# Side-chain changes in a nanobody designed against Moritella thioredoxin

Target, thioredoxin from Moritella: MNKDIFNVTDASFAQDVLESDVPVVVEFWAEWCEPCKLTGLNLVEAAGEYAGKIKVAKLDIGDNVSTQNKFDVRGVPTLMLFKKGKVEATSVGAMSKMKIFSFIDSAI

Starting nanobody, numbered sequentially along the chain: QVQLQESGGGLVQPGGSLRLSCAASGSTFVLDVMGWYRQAPGKQREQVATIFIDGVAGYADSVKGRFTISRDNAKNTVYLQMNSLKPEDTAVYYCNAYRRVSTRFDLVSWGQGTQVTVSS

Predicted starting complex, target first:
Amino acid sequence: MNKDIFNVTDASFAQDVLESDVPVVVEFWAEWCEPCKLTGLNLVEAAGEYAGKIKVAKLDIGDNVSTQNKFDVRGVPTLMLFKKGKVEATSVGAMSKMKIFSFIDSAI
Amino acid sequence: QVQLQESGGGLVQPGGSLRLSCAASGSTFVLDVMGWYRQAPGKQREQVATIFIDGVAGYADSVKGRFTISRDNAKNTVYLQMNSLKPEDTAVYYCNAYRRVSTRFDLVSWGQGTQVTVSS
């Protein structure tokens, strides 16, 4: 059971997200982005609640510009749910715990 | 319609200095975060430094102590002072900007890039 959010990079994204056997929720974030901190804390709770059903990851757009550009991530924080290698859902802006749960439930 | 234009790149010997400038034009709103990125041949674009409108700055580990980011808010211009330059600093340097919109920061624009070459 993965209790933590794992980090992904331009180099690891395909293996860890696109080739994943379970859906992966990715937070696109930046260190300078204060609203990203609260969303990240709420994602830790989602990782626990959905353990075994999804994986939860973070991608720092400051050092992973290729992936940011590939998925046209224009704002931070942004959540994307990947399912079978494709973007199933996207939400832009800070998210409460309940909003994150609804986001996941509607897409899995 | 915000346009970002870098300048100040060039050829310099190892240990030398350059100062990059990036001027934003056409903005009717505050550019909350401005930053410098670089892309070396065959590598991905990576963050070098960022600065908030209030002057709070952050740096990549590889440039700490050698590079200083600053901004002139009246001119909507961000600067990168690069000292003690090394061959591995050779890259095209790009600036960008974000604006705060409610609970998020949105990318405004990227500049066209300016070449920095550190070579003997």

All structures and effects on binding were computed with a model, and none was measured.

## Round 1: Tyr98Val + Arg104Leu

Tyr98Val + Arg104Leu was predicted to bind far worse than the starting design, which remained the incumbent. In the binder's CDR3, Tyr98 had rested against target Trp32 and Ile61 and hydrogen-bonded to target Gln68, while Arg104 lay on target Gly93. The variant could not be placed reliably. Valine lacks tyrosine's reach and hydroxyl, although either change may have been responsible.

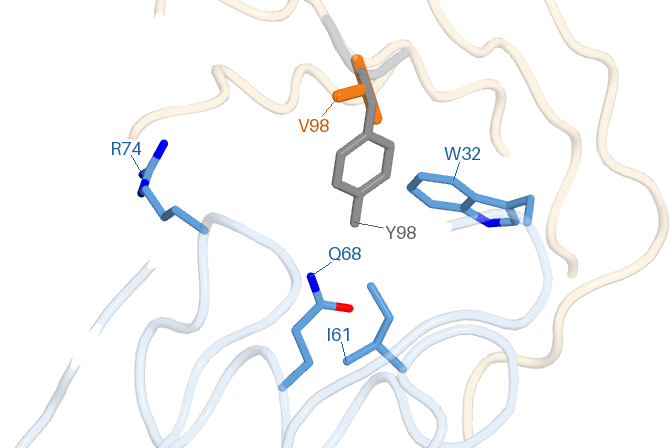
Tyr98Val overlaid on the incumbent's pose, with the old side chain gray, the new one orange, and target Trp32, Ile61, Gln68 and Arg74 blue. Here and below, any dashes link polar atoms that lie close in one sampled model; some don't hold up in repeat predictions, and the text doesn't count them.

## Round 2: Phe105Ile + Asp106Asn

Phe105Ile + Asp106Asn gave a predicted loss and was dropped. Isoleucine preserved this CDR3 position's contacts with target Trp32, Cys33 and Pro35 and its backbone hydrogen bond with target Val76. Binder residue 106 only grazed target Arg74 and Gly75 in either form. New packing elsewhere, on target Pro35 and Val92, did not compensate. A branched side chain may fit here less closely than a flat ring.

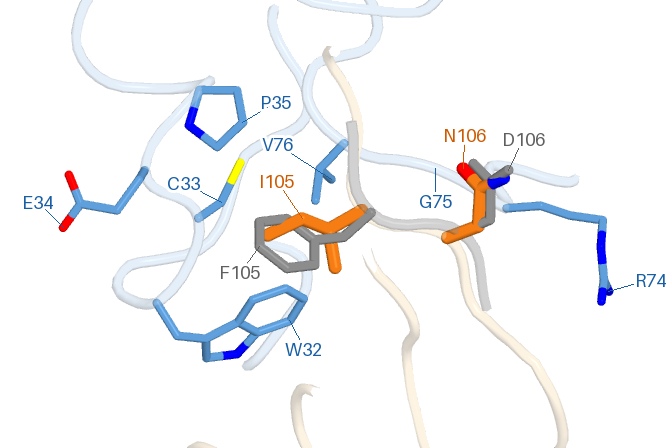
Phe105Ile + Asp106Asn beside target Trp32, Cys33, Pro35, Arg74, Gly75 and Val76.

## Round 3: Phe52Val + Arg100Ser

Phe52Val + Arg100Ser was predicted to stabilize the complex and became the incumbent. In CDR2, Phe52 had packed against target Trp32, which the smaller valine hardly reached. In CDR3, serine gave up Arg100's marginal contact with target Pro35. Both positions lost contact, so the contacts did not explain the gain.

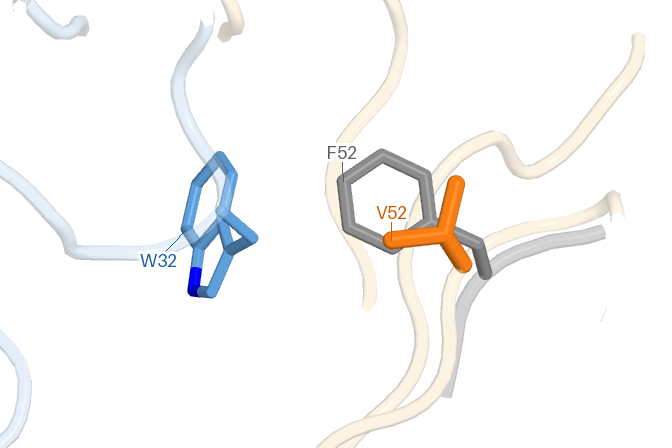
Phe52Val next to target Trp32.

## Round 4: Tyr98Arg + Phe105Leu

A large predicted loss followed Tyr98Arg + Phe105Leu, and the incumbent stood. The pair removed two aromatic rings from target Trp32, one also touching target Ile61 and the other target Cys33 and Pro35. No dependable binding geometry emerged. A flexible, charged arginine and a smaller leucine plausibly covered this largely nonpolar patch poorly.

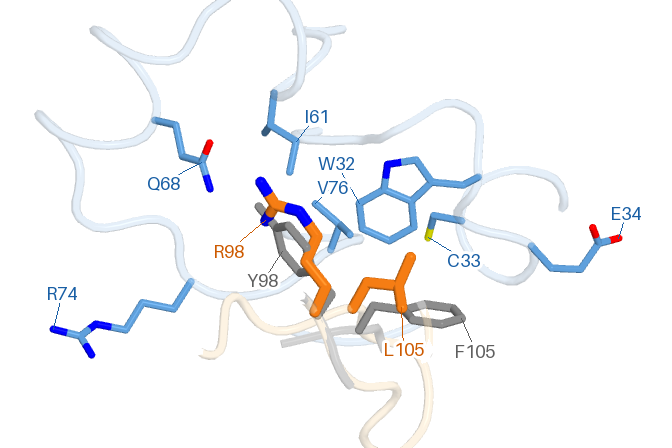
Tyr98Arg + Phe105Leu superimposed on the incumbent's pose, with target Trp32, Cys33, Ile61, Gln68 and Val76.

## Round 5: Ala57Pro + Arg104Tyr

With Ala57Pro + Arg104Tyr, the nanobody was predicted to bind better, and both changes were carried forward. The incumbent's Arg104 had only skimmed target Val76, Pro77, Val92 and Gly93, whereas tyrosine settled onto Val92 and Gly93. A ring may suit this uncharged surface, where glycine leaves the backbone accessible. Binder residue 57, in CDR2, made no lasting contact before or after, but proline could have helped by stiffening its loop.

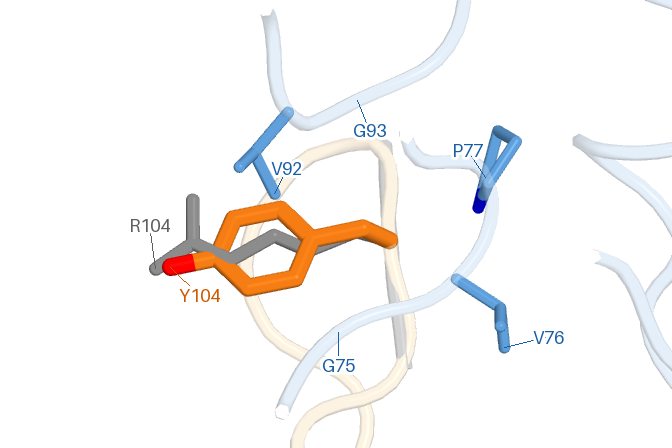
Arg104Tyr among target Gly75, Val76, Pro77, Val92 and Gly93.

## Round 6: Tyr98Met + Phe105Tyr

Tyr98Met + Phe105Tyr was predicted to destabilize the complex severely and was not kept. Methionine still touched target Trp32 but lost the contact with target Ile61 and the hydrogen bond to target Gln68. Binder Tyr105 reproduced phenylalanine's contacts. The visible damage thus lay at position 98, although a cost from the added hydroxyl at 105 could not be excluded.

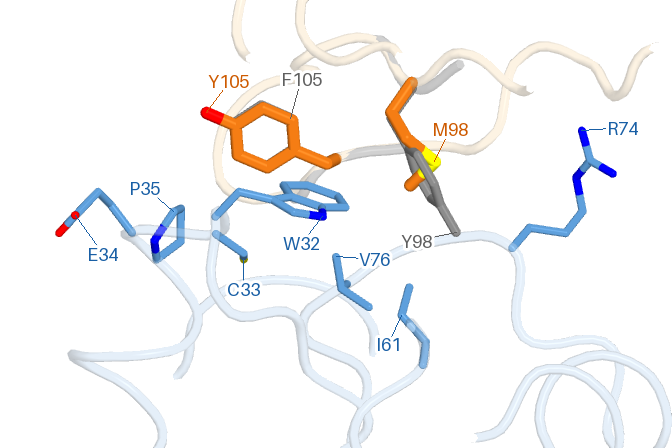
Tyr98Met + Phe105Tyr with target Trp32, Cys33, Pro35, Ile61 and Val76.

## Round 7: Thr50Tyr + Tyr104Gln

Thr50Tyr + Tyr104Gln left predicted binding essentially unchanged, so the incumbent stayed. In CDR2, the longer Tyr50 kept threonine's contact with target Trp32 and also reached target Glu31. Binder Gln104 lay against target Val92 and Gly93 as tyrosine had. A ring was therefore unnecessary for that contact, though the two changes might have had offsetting effects.

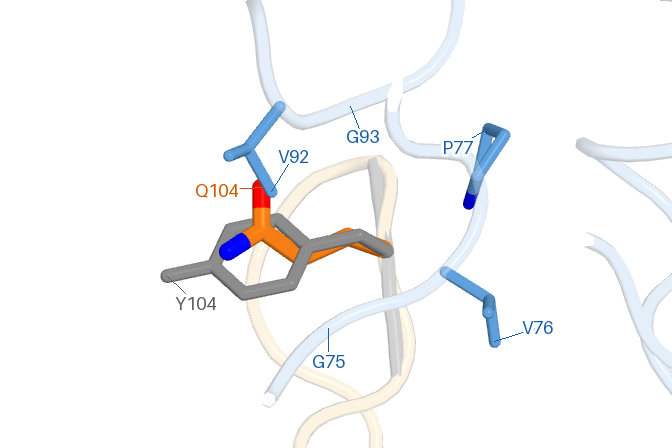
Tyr104Gln near target Val76, Pro77, Val92 and Gly93.

## Round 8: Tyr98Trp + Thr103Gly

Tyr98Trp + Thr103Gly was predicted to be roughly neutral and was not adopted. Tryptophan maintained packing with target Trp32 and Ile61 without bonding to target Gln68. In CDR3, Gly103 retained the main-chain hydrogen bond with target Ala94 but lost threonine's packing and second bond there. Binder Leu107 also lost one hydrogen bond to target Arg74. The broad indole may have made up for these losses.

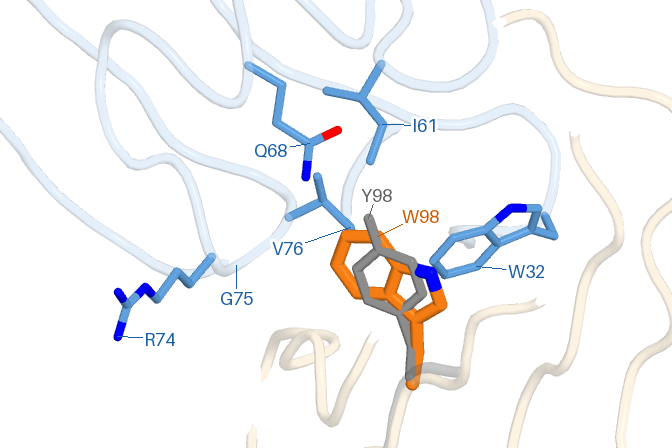
Tyr98Trp beside target Trp32, Ile61, Gln68 and Arg74.

## Round 9: Tyr98Ile + Thr103Asp

The Tyr98Ile + Thr103Asp variant was predicted to bind far worse and was discarded. Binder Tyr98 had linked target Trp32, Ile61 and Gln68, and Thr103 had held target Ala94. The new complex was too uncertain for contacts to be assigned. Isoleucine, like valine earlier, may have been too short to replace the ring, but this round could not separate its effect from aspartate's.

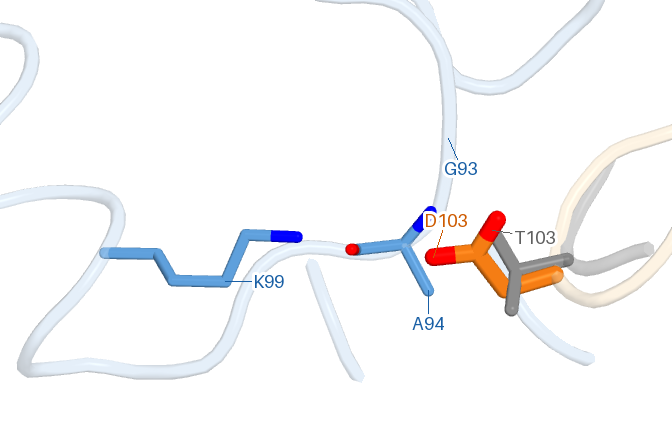
Thr103Asp with target Gly93, Ala94 and Lys99.

## Round 10: Tyr104Trp + Leu107Asp

Tyr104Trp + Leu107Asp produced a large predicted loss, leaving the incumbent in place. In CDR3, Leu107 had lain against target Arg74 and bonded to it through the backbone, while Tyr104 covered target Val92 and Gly93. Although aspartate can pair with arginine, no convincing pose resulted. Lost nonpolar packing at 107 or excess bulk at 104 could account for this.

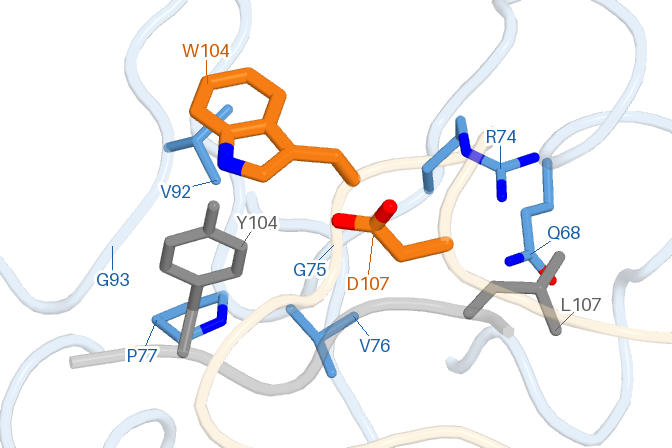
Tyr104Trp + Leu107Asp overlaid on the incumbent's pose, with target Gln68, Arg74, Val92 and Gly93.

## Round 11: Thr50Glu + Tyr104Trp

Thr50Glu + Tyr104Trp was predicted to destabilize the complex greatly and was set aside. The variant had no well-defined placement, so the fate of the contacts with target Trp32, Val92 and Gly93 was unknown. Glutamate may have buried a charge where binder Thr50 met Trp32. Binder Trp104 was also suspect, having now accompanied two large losses.

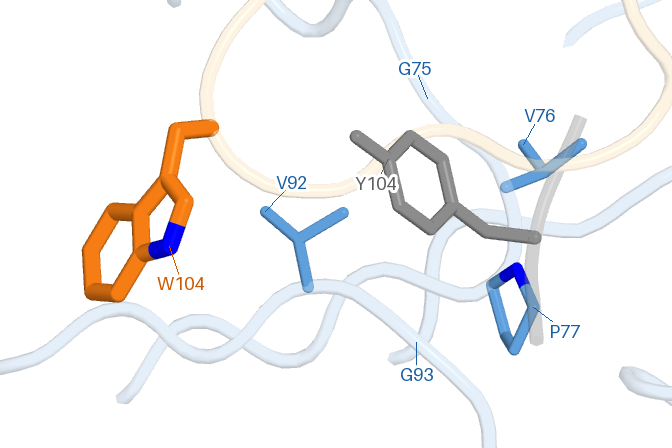
Tyr104Trp placed on the incumbent's pose, near target Val76, Pro77, Val92 and Gly93.

## Round 12: Tyr98Phe + Leu107Met

The design carrying Tyr98Phe + Leu107Met was predicted to bind worse and was not retained. Phenylalanine kept the packing with target Trp32 and Ile61 but had no hydroxyl to offer target Gln68. Methionine preserved both backbone hydrogen bonds to target Arg74 while losing leucine's packing against it. Each conservative change removed one interaction, and either or both could have mattered.

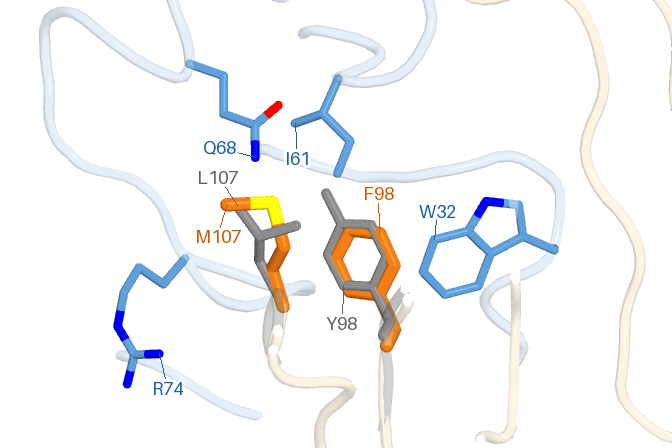
Tyr98Phe + Leu107Met with target Trp32, Ile61, Gln68 and Arg74.

## Round 13: Val33Lys + Tyr98Phe

For Val33Lys + Tyr98Phe the predicted loss was large, and the incumbent held. Binder Phe98 again kept its packing without the bond to target Gln68. In CDR1, Lys33 touched target Trp32 as valine had, but binder Thr50 no longer did. The steeper loss than in round 12 suggested that a long, charged side chain disturbed the cluster around that tryptophan.

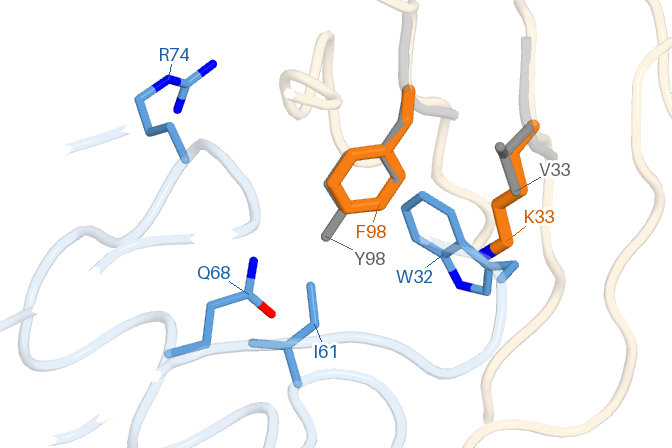
Val33Lys + Tyr98Phe beside target Trp32, Ile61, Gln68 and Arg74.

## Round 14: Tyr98Asn + Val108Ile

Tyr98Asn + Val108Ile was predicted to bind much worse and was rejected. No trustworthy pose was obtained. In CDR3, Val108 had only brushed target Arg74, so the replacement of Tyr98 seemed the likelier cause. Asparagine can form hydrogen bonds but is probably too small to span target Trp32, Ile61 and Gln68.

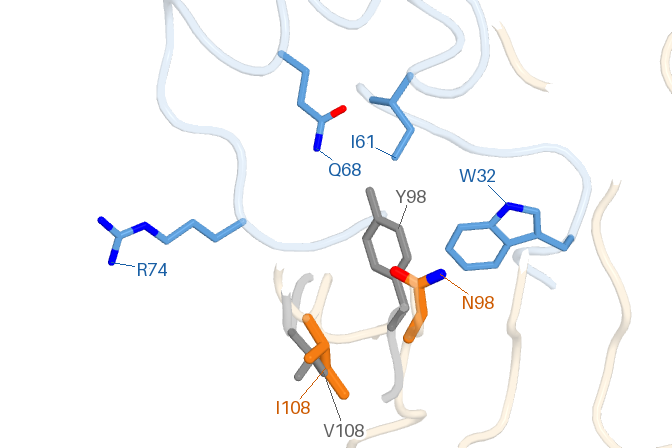
Tyr98Asn + Val108Ile near target Trp32, Ile61, Gln68 and Arg74.

## Round 15: Tyr98Asp + Tyr104Trp

Tyr98Asp + Tyr104Trp was predicted to destabilize the complex sharply, and neither change was kept. The binding mode became uncertain. Aspartate would put a short, charged group where tyrosine had covered target Trp32 and Ile61, and tryptophan would add bulk over target Val92 and Gly93. As before, the effect of binder Trp104 could not be separated from its partner's.

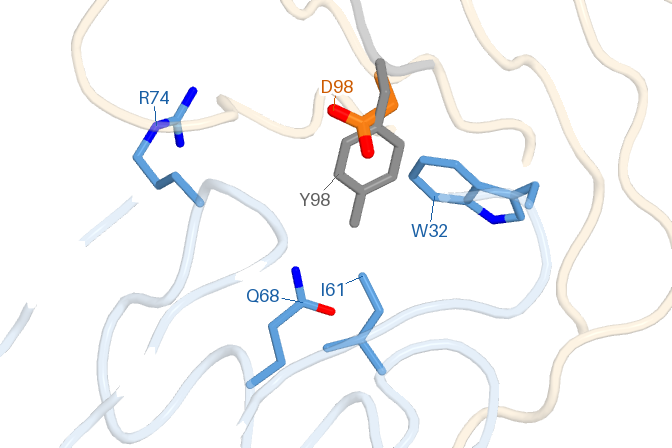
Tyr98Asp superimposed on the incumbent's pose, with target Trp32, Ile61, Gln68 and Arg74.

## Round 16: Ser100Arg + Thr103Asp

Ser100Arg + Thr103Asp brought a predicted gain and became the incumbent. Aspartate kept threonine's packing and both hydrogen bonds with target Ala94, and added packing on target Gly93. The restored binder Arg100 again grazed target Pro35. A closer fit of the short, polar aspartate along the target backbone may have helped, though neither change was isolated. Its acceptance here pointed to Tyr98Ile as the main liability in round 9.

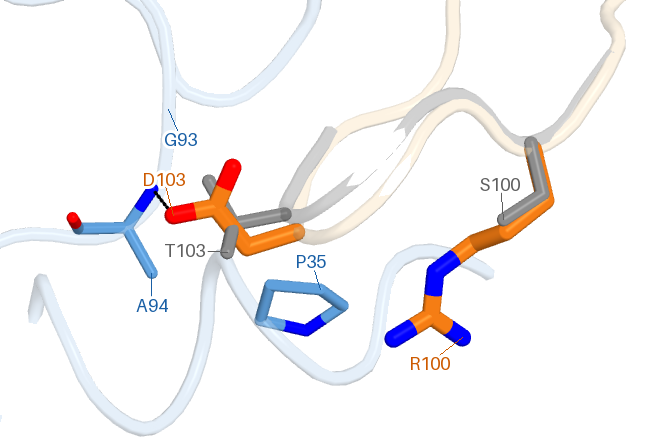
Ser100Arg + Thr103Asp with target Pro35, Gly93 and Ala94.

## Round 17: Leu107Asp + Val108Gln

Leu107Asp + Val108Gln led to a large predicted loss and was dropped. Both nonpolar binder residues had touched target Arg74, Leu107 closely and Val108 faintly, and the polar variant could not be positioned with confidence. Together with round 10, this suggested that an opposite charge was no substitute for leucine's packing against the arginine.

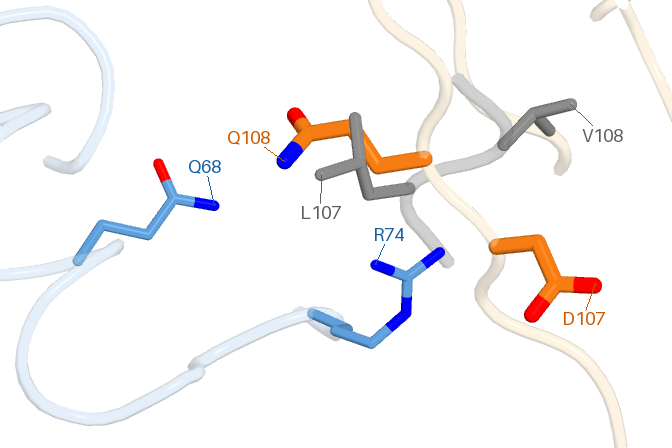
Leu107Asp + Val108Gln overlaid on the incumbent's pose, beside target Gln68 and Arg74.

## Round 18: Phe105Ile + Leu107His

Phe105Ile + Leu107His was predicted to bind far worse, and the incumbent was retained. Isoleucine again preserved phenylalanine's contacts, but histidine lost the packing and one of two hydrogen bonds with target Arg74. Elsewhere, binder Tyr98 lost its bond to target Gln68 and framework Trp110 left target Val65, while framework Tyr37 gained contact with target Gly62. These scattered effects suggested a wider shift of the interface.

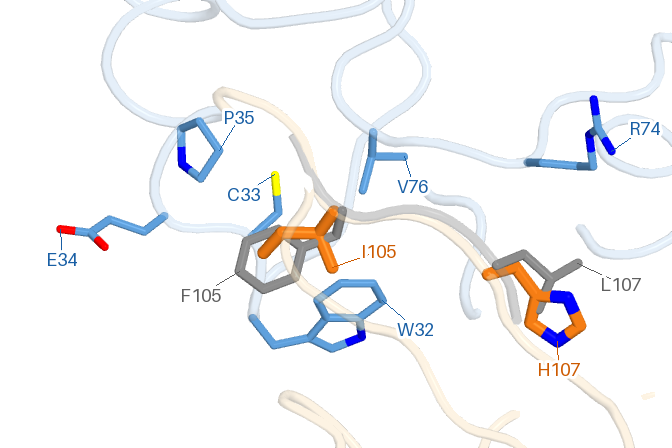
Phe105Ile + Leu107His among target Trp32, Cys33, Pro35, Arg74 and Val76.

## The final design

The best design was the incumbent from round 16, which carried Phe52Val + Ala57Pro + Thr103Asp + Arg104Tyr, with position 100 back at its original arginine. It was predicted to bind far better than the starting nanobody, and its interface was modelled with confidence.

Final sequence: QVQLQESGGGLVQPGGSLRLSCAASGSTFVLDVMGWYRQAPGKQREQVATIVIDGVPGYADSVKGRFTISRDNAKNTVYLQMNSLKPEDTAVYYCNAYRRVSDYFDLVSWGQGTQVTVSS

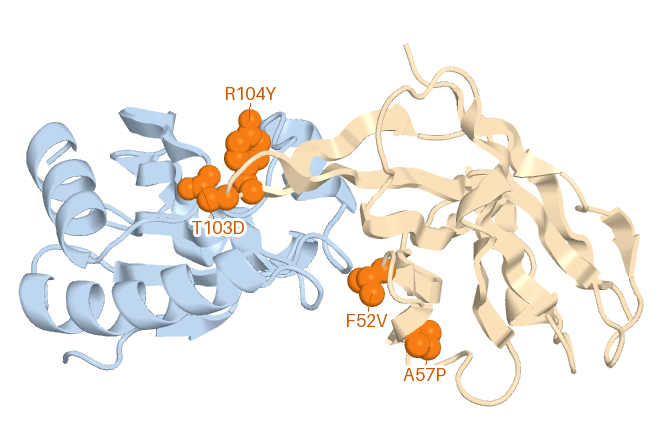
The whole final complex, with the target pale blue, the binder pale orange, and side chains that differ from the start as orange spheres.

## What the predictions favored

The predictions favored a binder that surrounded target Trp32 with uncharged side chains, here Val33, Thr50, Tyr98 and Phe105. Tyrosine suited position 98, apparently because it combined a ring against target Trp32 and Ile61 with a hydrogen bond to target Gln68. Only the pair containing tryptophan there matched it. Phenylalanine was preferred at 105, against target Cys33 and Pro35, and leucine at 107, against target Arg74.

Backbone hydrogen bonds tied binder positions 103, 105 and 107 to target Ala94, Val76 and Arg74, respectively. Along target Val92, Gly93 and Ala94, the favored arrangement was a short, polar aspartate at 103 and tyrosine at 104, where glutamine also made the contacts. The framework completed the interface, with Gln47 on target Gly62 and Tyr37, Arg45 and Trp110 on target Val65.

Because changes came in pairs, individual liabilities remained inferences. With that limit, the predictions argued against nonaromatic residues at binder position 98, lysine at 33, glutamate at 50, tryptophan at 104, replacement of Phe105, and anything at 107 that gave up packing against target Arg74.